Target, large ribosomal subunit protein uL1 from Methanocella arvoryzae: MARKETVEAVKKALASRPKRNFSESVDLAINLKNIDMSQPKNRVDEDIILPSGLGKTIKVAVFAKGEVAVNAEKAGADYVFPPEEIEKLGADKPRAKKLASEVNFFIAETAYMPTIGKRLGTVLGPRGKMPAPLPPQADVTALITRQKKSIKIRSKDRLTFHATIGTETMTPEEIAENIDAIIKRLETKLEKGKQNIHAIYVKTTMGPAVKVM

Starting minibinder: SSDDELLELARSYWREAFDYFGWDSPQFQELMEFMIRNYERIYALPPEEQRRQMEEFKRKWEELMREKMEEKARQ

Structure prediction before any mutation:
Amino acid sequence: MARKETVEAVKKALASRPKRNFSESVDLAINLKNIDMSQPKNRVDEDIILPSGLGKTIKVAVFAKGEVAVNAEKAGADYVFPPEEIEKLGADKPRAKKLASEVNFFIAETAYMPTIGKRLGTVLGPRGKMPAPLPPQADVTALITRQKKSIKIRSKDRLTFHATIGTETMTPEEIAENIDAIIKRLETKLEKGKQNIHAIYVKTTMGPAVKVM
Amino acid sequence: SSDDELLELARSYWREAFDYFGWDSPQFQELMEFMIRNYERIYALPPEEQRRQMEEFKRKWEELMREKMEEKARQ
């Protein structure tokens, strides 16, 4: 259940938005403190399940063959690539970059991870899109389903970063549940928990920021 | 679940290794292979054993990362 304070902040952010010609995303701005972000181990790079989803399409690509590939297609993966495609994508960087921009999450059978690192690391790595490894006995359907409701929260070397957490078509309670899930995950991930969080704001893309905490 | 925790741990390790060493280094390849072997082994275990083995995996990973960072610093 979402905290009352979070719900009220979302309501204010939605009420304050300017009129527009297209549906807006709802974004969360996160400002951390007392962390040395020059060290990669301290950076936040999390895939977080949003309990209410995003209200928009999340695209997933899978590198797999055989039964795993068939199951990935049935589970609704937007792309399923055989391992041979890794080399083709590596040889065509513009195509690989376009794919990396379109696809939110990648999955790969563990056997292909070294090749993906070697051939696609220059494209996927900087974008934070190295695939989730899928071991031989793992359920690809479950992973695709989870990723279809997930976002990436990525700080890089900065203390301030943003993430899309919903759309204006969602209820304030739904958006607030997503916000509270993200806050809880950050508190668990960060070494000093809440003491590493300076402020968190919610806003629509074009609207003013409203403080959550 | 312990499977979710293991997956997130593996992701964090890939990101750490990539951010520090880049994708075209021998250090990254060695760390990737180490991570893959441990990830597959631990995934096959019952949940109680997974949690114990994840703690050992964390310790070994930190040791290996420190070792590879020191090697790079001597270059």
């Amino acid at each position: 259940m979402a905290r009352k304070e979070t719900v009220e902040a979302v309501k204010k952010a939605l009420a304050s938005r300017p009129k527009r010609n297209f549906s807006e995303s709802v974004d969360l701005a996160i400002n951390l403190k007392n962390i040395d972000m020059s060290q990669p181990k301290n950076r936040v790079d999390e895939d977080i399940i949003l309990p209410s989803g995003l209200g928009k399409t999340i695209k997933v690509a899978v590198f797999a063959k055989g039964e795993v590939a068939v199951n990935a297609e049935k589970a609704g993966a937007d792309y399923v690539f055989p391992p041979e495609e890794i080399e083709k994508l590596g040889a065509d960087k513009p195509r690989a970059k376009k794919l990396a921009s379109e696809v939110n999450f990648f999955i790969a059978e563990t056997a292909y991870m070294p090749t993906i690192g070697k051939r696609l690391g220059t494209v996927l790595g900087p974008r934070g899109k190295m695939p989730a490894p899928l071991p031989p006995q793992a359920d690809v359907t479950a992973l695709i389903t989870r990723q279809k409701k997930s976002i990436k929260i990525r700080s890089k070397d900065r203390l301030t970063f943003h993430a899309t957490i919903g759309t204006e078509t969602m209820t304030p309670e739904e958006i607030a549940e997503n916000i509270d899930a993200i806050i809880k995950r950050l508190e668990t991930k960060l070494e000093k928990g809440k003491q590493n969080i300076h402020a968190i704001y919610v806003k629509t893309t074009m609207g003013p920021a409203v403080k959550v905490m | 679940s312990s499977d979710d925790e293991l997956l997130e741990l593996a992701r964090s390790y890939w990101r750490e290794a990539f951010d520090y060493f880049g994708w075209d280094s021998p250090q990254f390849q060695e760390l990737m292979e180490f991570m893959i072997r441990n990830y597959e082994r631990i995934y096959a275990l019952p949940p109680e054993e997974q949690r114990r083995q994840m703690e050992e995996f964390k310790r070994k990973w930190e040791e290996l990362m420190r070792e590879k960072m020191e090697e790079k610093a001597r270059q």

All structures and binding changes were predicted computationally, and none was confirmed by measurement.

## Candidate 1

Glu8Lys/Tyr43Phe changed both interface helices of the binder. Glu8, in helix 1, had paired with target Arg185 near the like-charged Glu46; Tyr43, in helix 2, had rested on target Pro135, Gln137 and Ala138. The mutations were likely neutral for predicted binding, so the start remained the working design. Lys8 paired with Glu46 but faced Arg185, apparently trading one repulsion for another. Phe43 still touched Pro135 and Ala138.

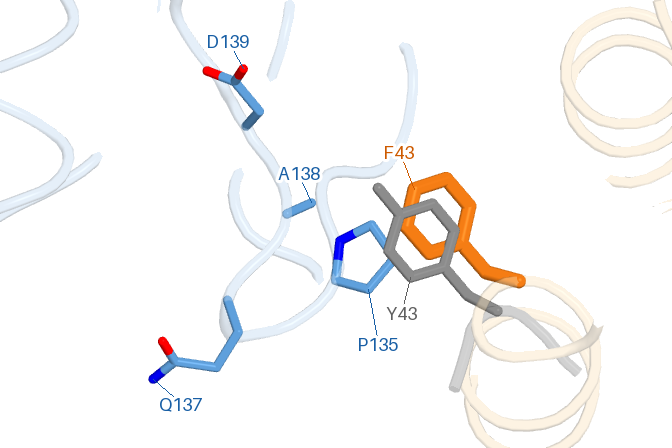
Tyr43Phe, old side chain gray and new orange, with target Pro135, Gln137 and Ala138 in blue. Dashes in these pictures mark polar contacts in a single prediction; the text goes by what most predictions agree on, which may be fewer bonds.

## Candidate 2

Ser12Asn/Arg15Leu altered helix 1, where Ser12 had no steady partner and Arg15 formed a salt bridge with target Asp45. The variant was expected to bind more weakly and was dropped. Asn12 only grazed Asp45, and Leu15 met target Met130, probably too little to replace the bridge.

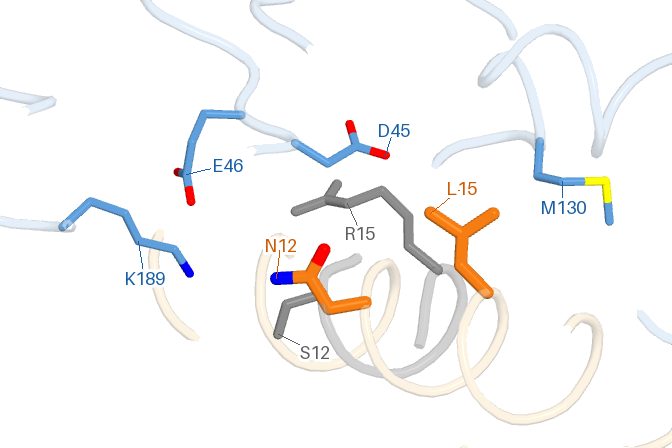
Ser12Asn/Arg15Leu with target Asp45, Glu46 and Met130.

## Candidate 3

Glu8Trp/Phe18Leu/Gln29Ile came next. Glu8 had paired with target Arg185, Phe18 had covered target Gly121, Gly125 and Pro126, and Gln29 had brushed target Pro114 and Lys118. The combination hurt predicted binding badly and was discarded. No reliable complex emerged, so contacts could not identify the cause.

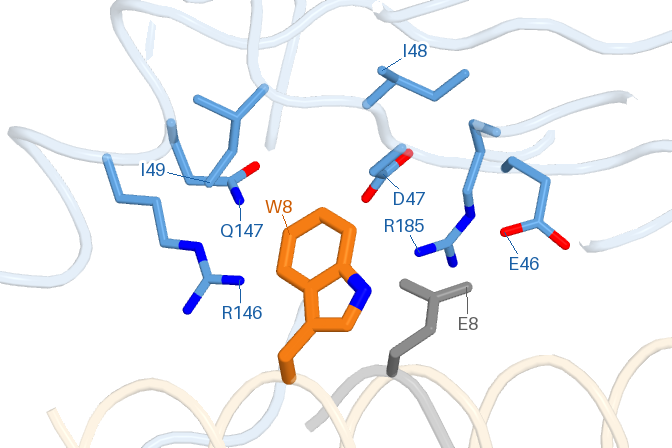
Glu8Trp with target Glu46, Asp47, Arg146 and Arg185.

## Candidate 4

Ile36Phe/Glu40Asn changed helix 2. Ile36 had touched target Pro114, while Glu40 had hydrogen-bonded to target Thr110 and touched Pro136. In silico, affinity improved, and this became the working design. Phe36 reached target Thr110, Met113 and Pro133, and Asn40 kept the hydrogen bond. Binder Phe28 and Glu33 gained contacts, although Tyr39 lost its bond to the target backbone. Broader packing may explain the gain.

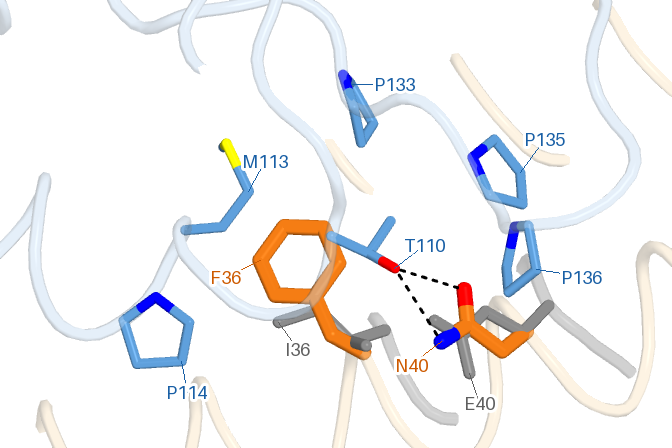
Ile36Phe/Glu40Asn with target Thr110, Met113, Pro114 and Pro133.

## Candidate 5

Glu8Asp/Phe28Tyr shortened the acid near target Glu46 and added a hydroxyl to the helix 2 ring lying on target Gly117. With these mutations, affinity was predicted to fall sharply, and neither was kept. The binder could not be placed reliably. Burying a hydroxyl against glycine may be costly, but the two effects were not separated.

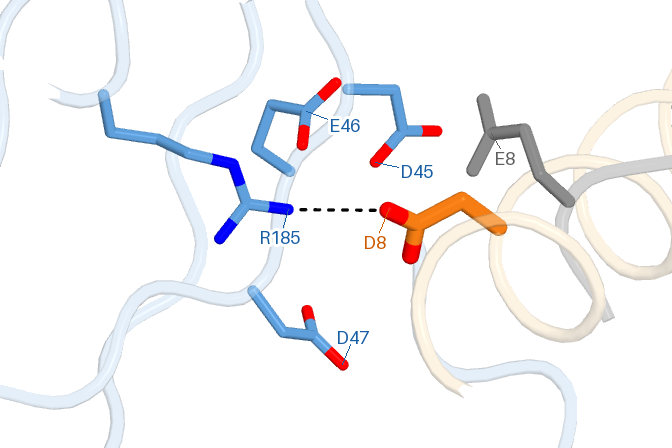
Glu8Asp with target Asp45, Glu46, Asp47 and Arg185.

## Candidate 6

Trp14Met/Trp23Phe/Phe36Ile shrank three aromatic residues. On the target, Trp14 had touched Met113, Met130 and Pro133, and Phe36 had touched Thr110, Met113 and Pro133. Trp23, in the binder's loop, had covered target Gly117, Gly121, Thr122, Gly125 and Met130, hydrogen-bonding to the Gly121 backbone.

The mutations made for a far better predicted binder, the new working design. Met14 kept Met113 and Met130, Phe23 kept the glycines and Met130, and Ile36 met Thr110 and Pro114 of the target. Binder Tyr39 regained its bond to the target's Pro133 backbone. Together, the smaller side chains may have let the helices seat better.

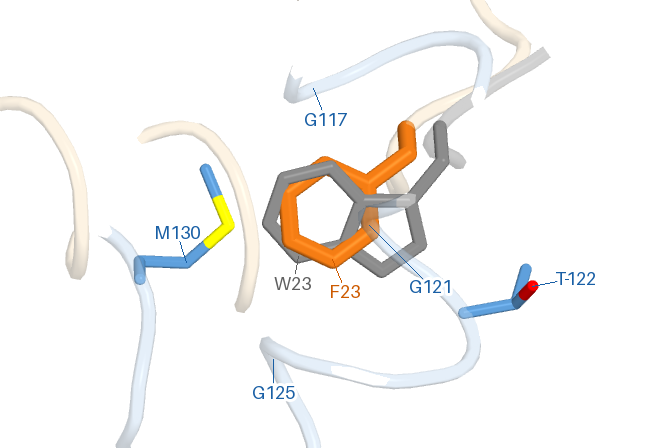
Trp23Phe with target Gly117, Gly121, Gly125 and Met130.

## Candidate 7

In Glu8Asp/Asp19Glu/Ala44Val, Glu8 had sat near target Glu46, Asp19 had touched target Pro40 and paired with Arg43, and Ala44 had lacked a steady partner. The set was judged likely beneficial for predicted binding and was carried forward. Asp8, still near Glu46, formed salt bridges with target Arg185 and Lys189. Glu19 kept the old contacts, and Val44 reached target Gln137. Both charge pairing and packing plausibly helped, shifting suspicion in candidate 5 toward Phe28Tyr.

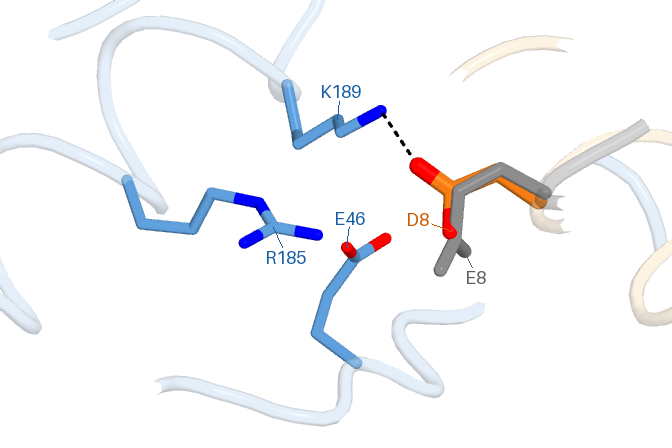
Glu8Asp with target Glu46, Arg185 and Lys189.

## Candidate 8

Arg11Gln/Phe23Trp/Asn40Pro replaced the arginine bridging target Asp45 and Asp47, the ring on the target's glycines, and the hydrogen-bond partner of target Thr110. Much weaker binding was expected, and the working design stood. Gln11 hydrogen-bonded to Asp47 without salt bridges, Trp23 shifted toward target Lys118 and Thr122, and Pro40 lost Thr110. Proline may also have distorted helix 2.

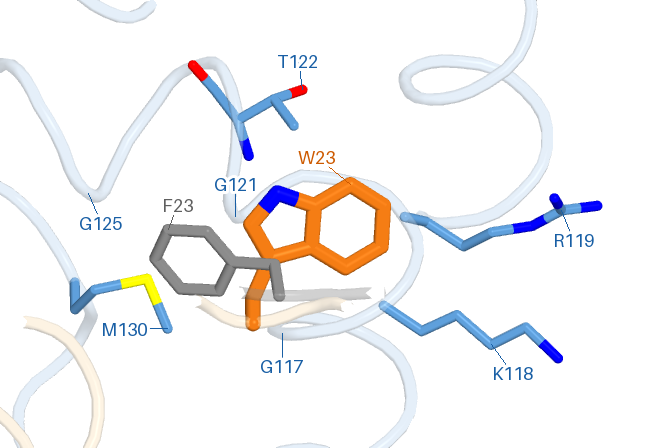
Phe23Trp with target Gly117, Lys118, Gly121 and Thr122.

## Candidate 9

Next was Glu16Asp/Val44Asn. Glu16 had made no lasting contact, and Val44 had leaned on target Gln137. The pair hurt modelled binding and was dropped. Neither new residue engaged the target, and binder Asp8 lost its bridge to target Lys189. Losing the valine's packing may have contributed.

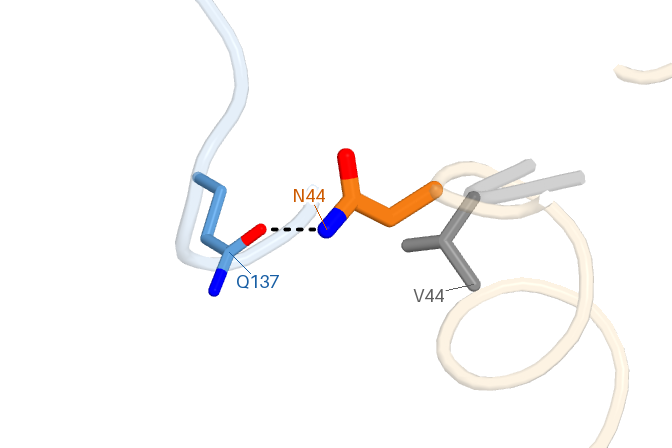
Val44Asn with target Gln137.

## Candidate 10

Gln29Asn/Tyr43Glu altered helix 2, where Gln29 had hydrogen-bonded to the backbone of target Pro114 and Tyr43 had covered target Pro135, Gln137 and Ala138. With this pair, a steep decrease in affinity was predicted, and it was rejected. No dependable binding arrangement was found. Asparagine may have been too short for the bond, and glutamate a poor match for a largely nonpolar patch.

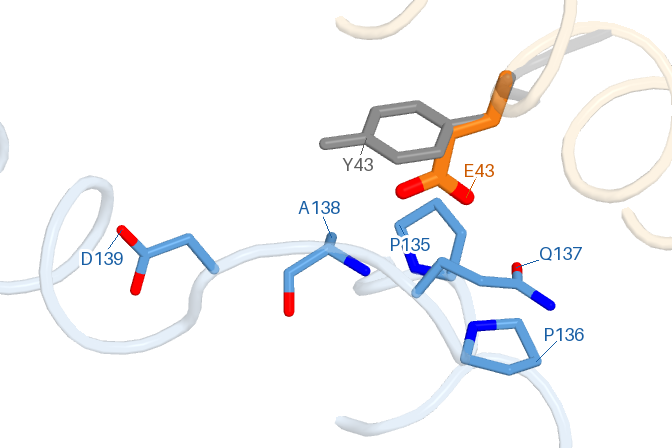
Tyr43Glu, overlaid on the working design's pose, with target Pro135 through Asp139.

## Candidate 11

Arg11Lys/Tyr43Lys replaced the partner of target Asp45 and Asp47 and the ring on the target's Pro135 patch. It made for a far worse predicted binder and was set aside. Lys11 bridged only Asp47 and touched target Ala132, Lys43 kept only Pro135, and binder Val44 lost target Gln137. Reduced charge pairing or thinner packing could have been responsible.

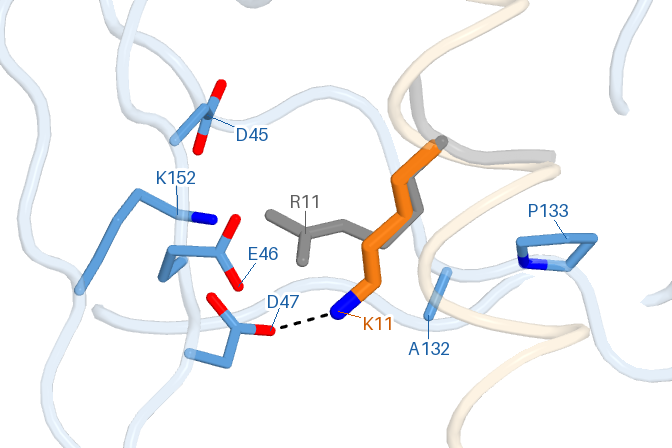
Arg11Lys with target Asp45, Asp47 and Ala132.

## Candidate 12

Arg11Lys/Glu16Gln/Tyr39Met changed the same arginine, the unengaged Glu16, and Tyr39, which had touched target Thr110, Pro133 and Pro135 and bonded to the Pro133 backbone. The set was likely neutral for computed binding and was not adopted. Lys11 behaved as before, Gln16 touched target Lys41, and Met39 kept the prolines without the hydrogen bond. This pointed to Tyr43Lys as the main liability in candidate 11, unless the new contacts here offset a cost of Lys11.

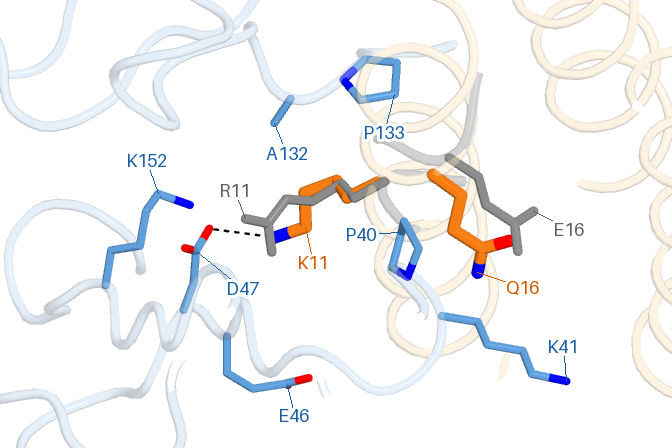
Arg11Lys/Glu16Gln with target Lys41, Asp47 and Ala132.

## Candidate 13

Arg15Val/Phe28Tyr/Tyr39His changed the binder's partners for target Asp45, Gly117 and Pro133, respectively. The variant was expected to bind far more weakly and was discarded. Its placement was too uncertain to assign contacts, though removing Arg15 and introducing Tyr28 had each accompanied an earlier decline.

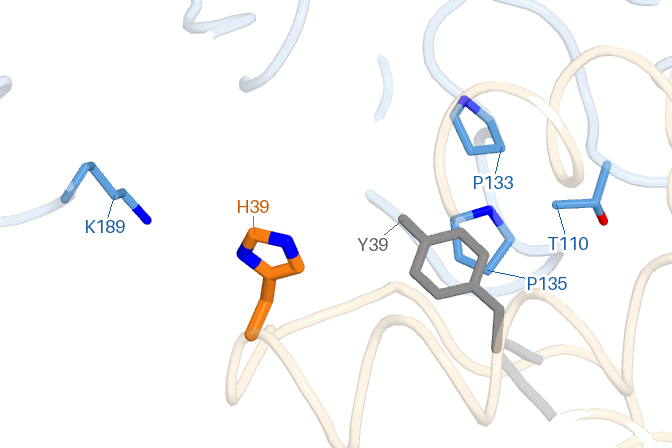
Tyr39His, overlaid on the working design's pose, with target Thr110, Pro133 and Pro135.

## Candidate 14

Asp4Glu/Arg11Gln/Phe23Trp lengthened the acid paired with target Arg146 and again changed the residues facing the target's aspartates and glycines. In silico, affinity was on par with the working design, which was retained. Glu4 only skimmed Arg146, Gln11 hydrogen-bonded to target Asp47, and Trp23 lay on target Gly121, Thr122 and Pro126. Since candidate 8 shared the last two mutations, Asn40Pro was the likeliest cause of that decline.

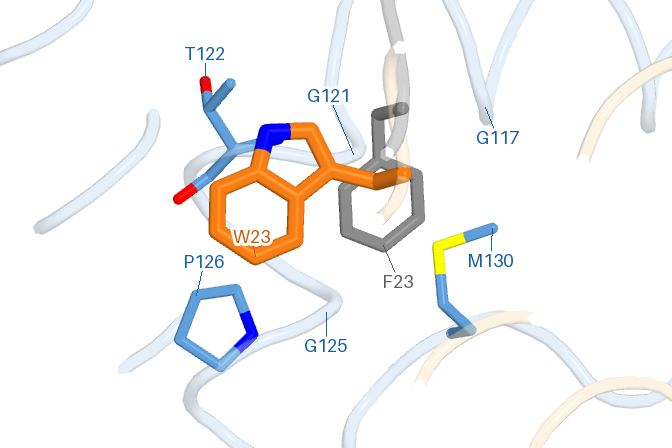
Phe23Trp with target Gly121, Thr122 and Pro126.

## Candidate 15

Ala10Arg/Arg11Glu/Phe18His concerned helix 1. Ala10 and Phe18 had lightly touched target Pro133 and Gly125, respectively, and Arg11 had bridged target Asp45 and Asp47. The set severely hurt predicted binding and was dropped. No trustworthy complex was obtained, but repulsion between Glu11 and the aspartates was a plausible cause.

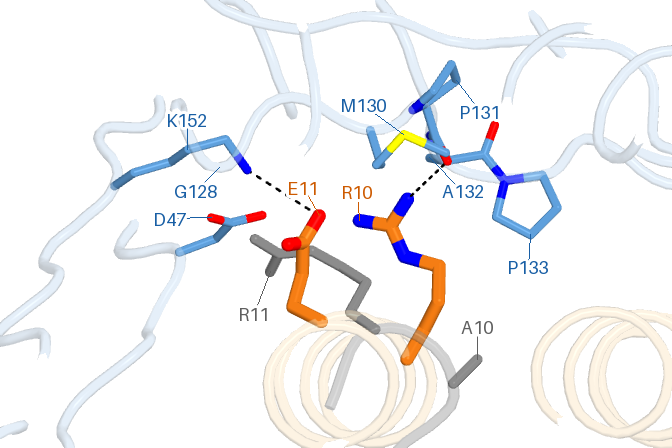
Ala10Arg/Arg11Glu with target Asp47, Pro133 and Lys152.

## Final design

Candidate 7 was the best overall, with far better predicted binding than the start. It carried Glu8Asp/Trp14Met/Asp19Glu/Trp23Phe/Glu40Asn/Ala44Val, position 36 having returned to isoleucine.

Final sequence: SSDDELLDLARSYMREAFEYFGFDSPQFQELMEFMIRNYNRIYVLPPEEQRRQMEEFKRKWEELMREKMEEKARQ

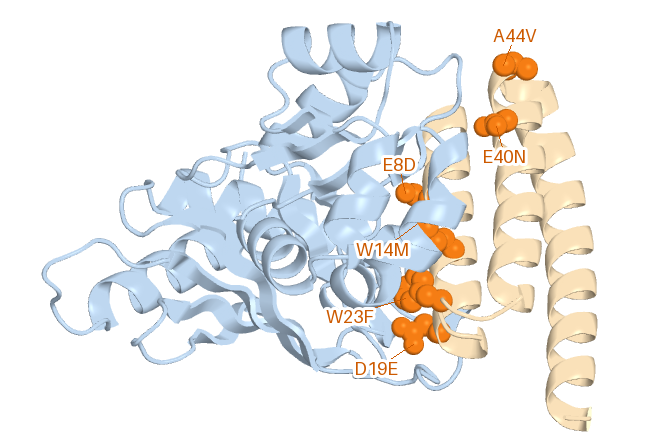
The final complex, target pale blue and binder pale orange, with side chains differing from the start as orange spheres.

## What the predictions favored

On helix 1, the predictions favored complementary charges: Asp4 and Asp8 facing target Arg146, Arg185 and Lys189, Glu19 facing target Arg43, and Arg11 and Arg15 facing the target's Asp45 and Asp47 patch. Position 11 accepted lysine or glutamine in some combinations.

Against target Met113, Met130 and the glycine-rich helix, they favored moderately sized hydrophobic residues, with Met14, Phe23 and Ile36 arriving as a group, though Trp23 was tolerated once. Helix 2 did best with Phe28, a hydrogen-bonding residue at 40, and nonpolar surface along target Pro133 to Ala138: tyrosine or methionine at 39, an aromatic ring at 43, and valine at 44.

The predictions argued against charge at binder position 43, tyrosine at 28, proline at 40, an acid at 11, and aliphatic replacements for Arg15. Each of these preferences was inferred from mutations made in combination.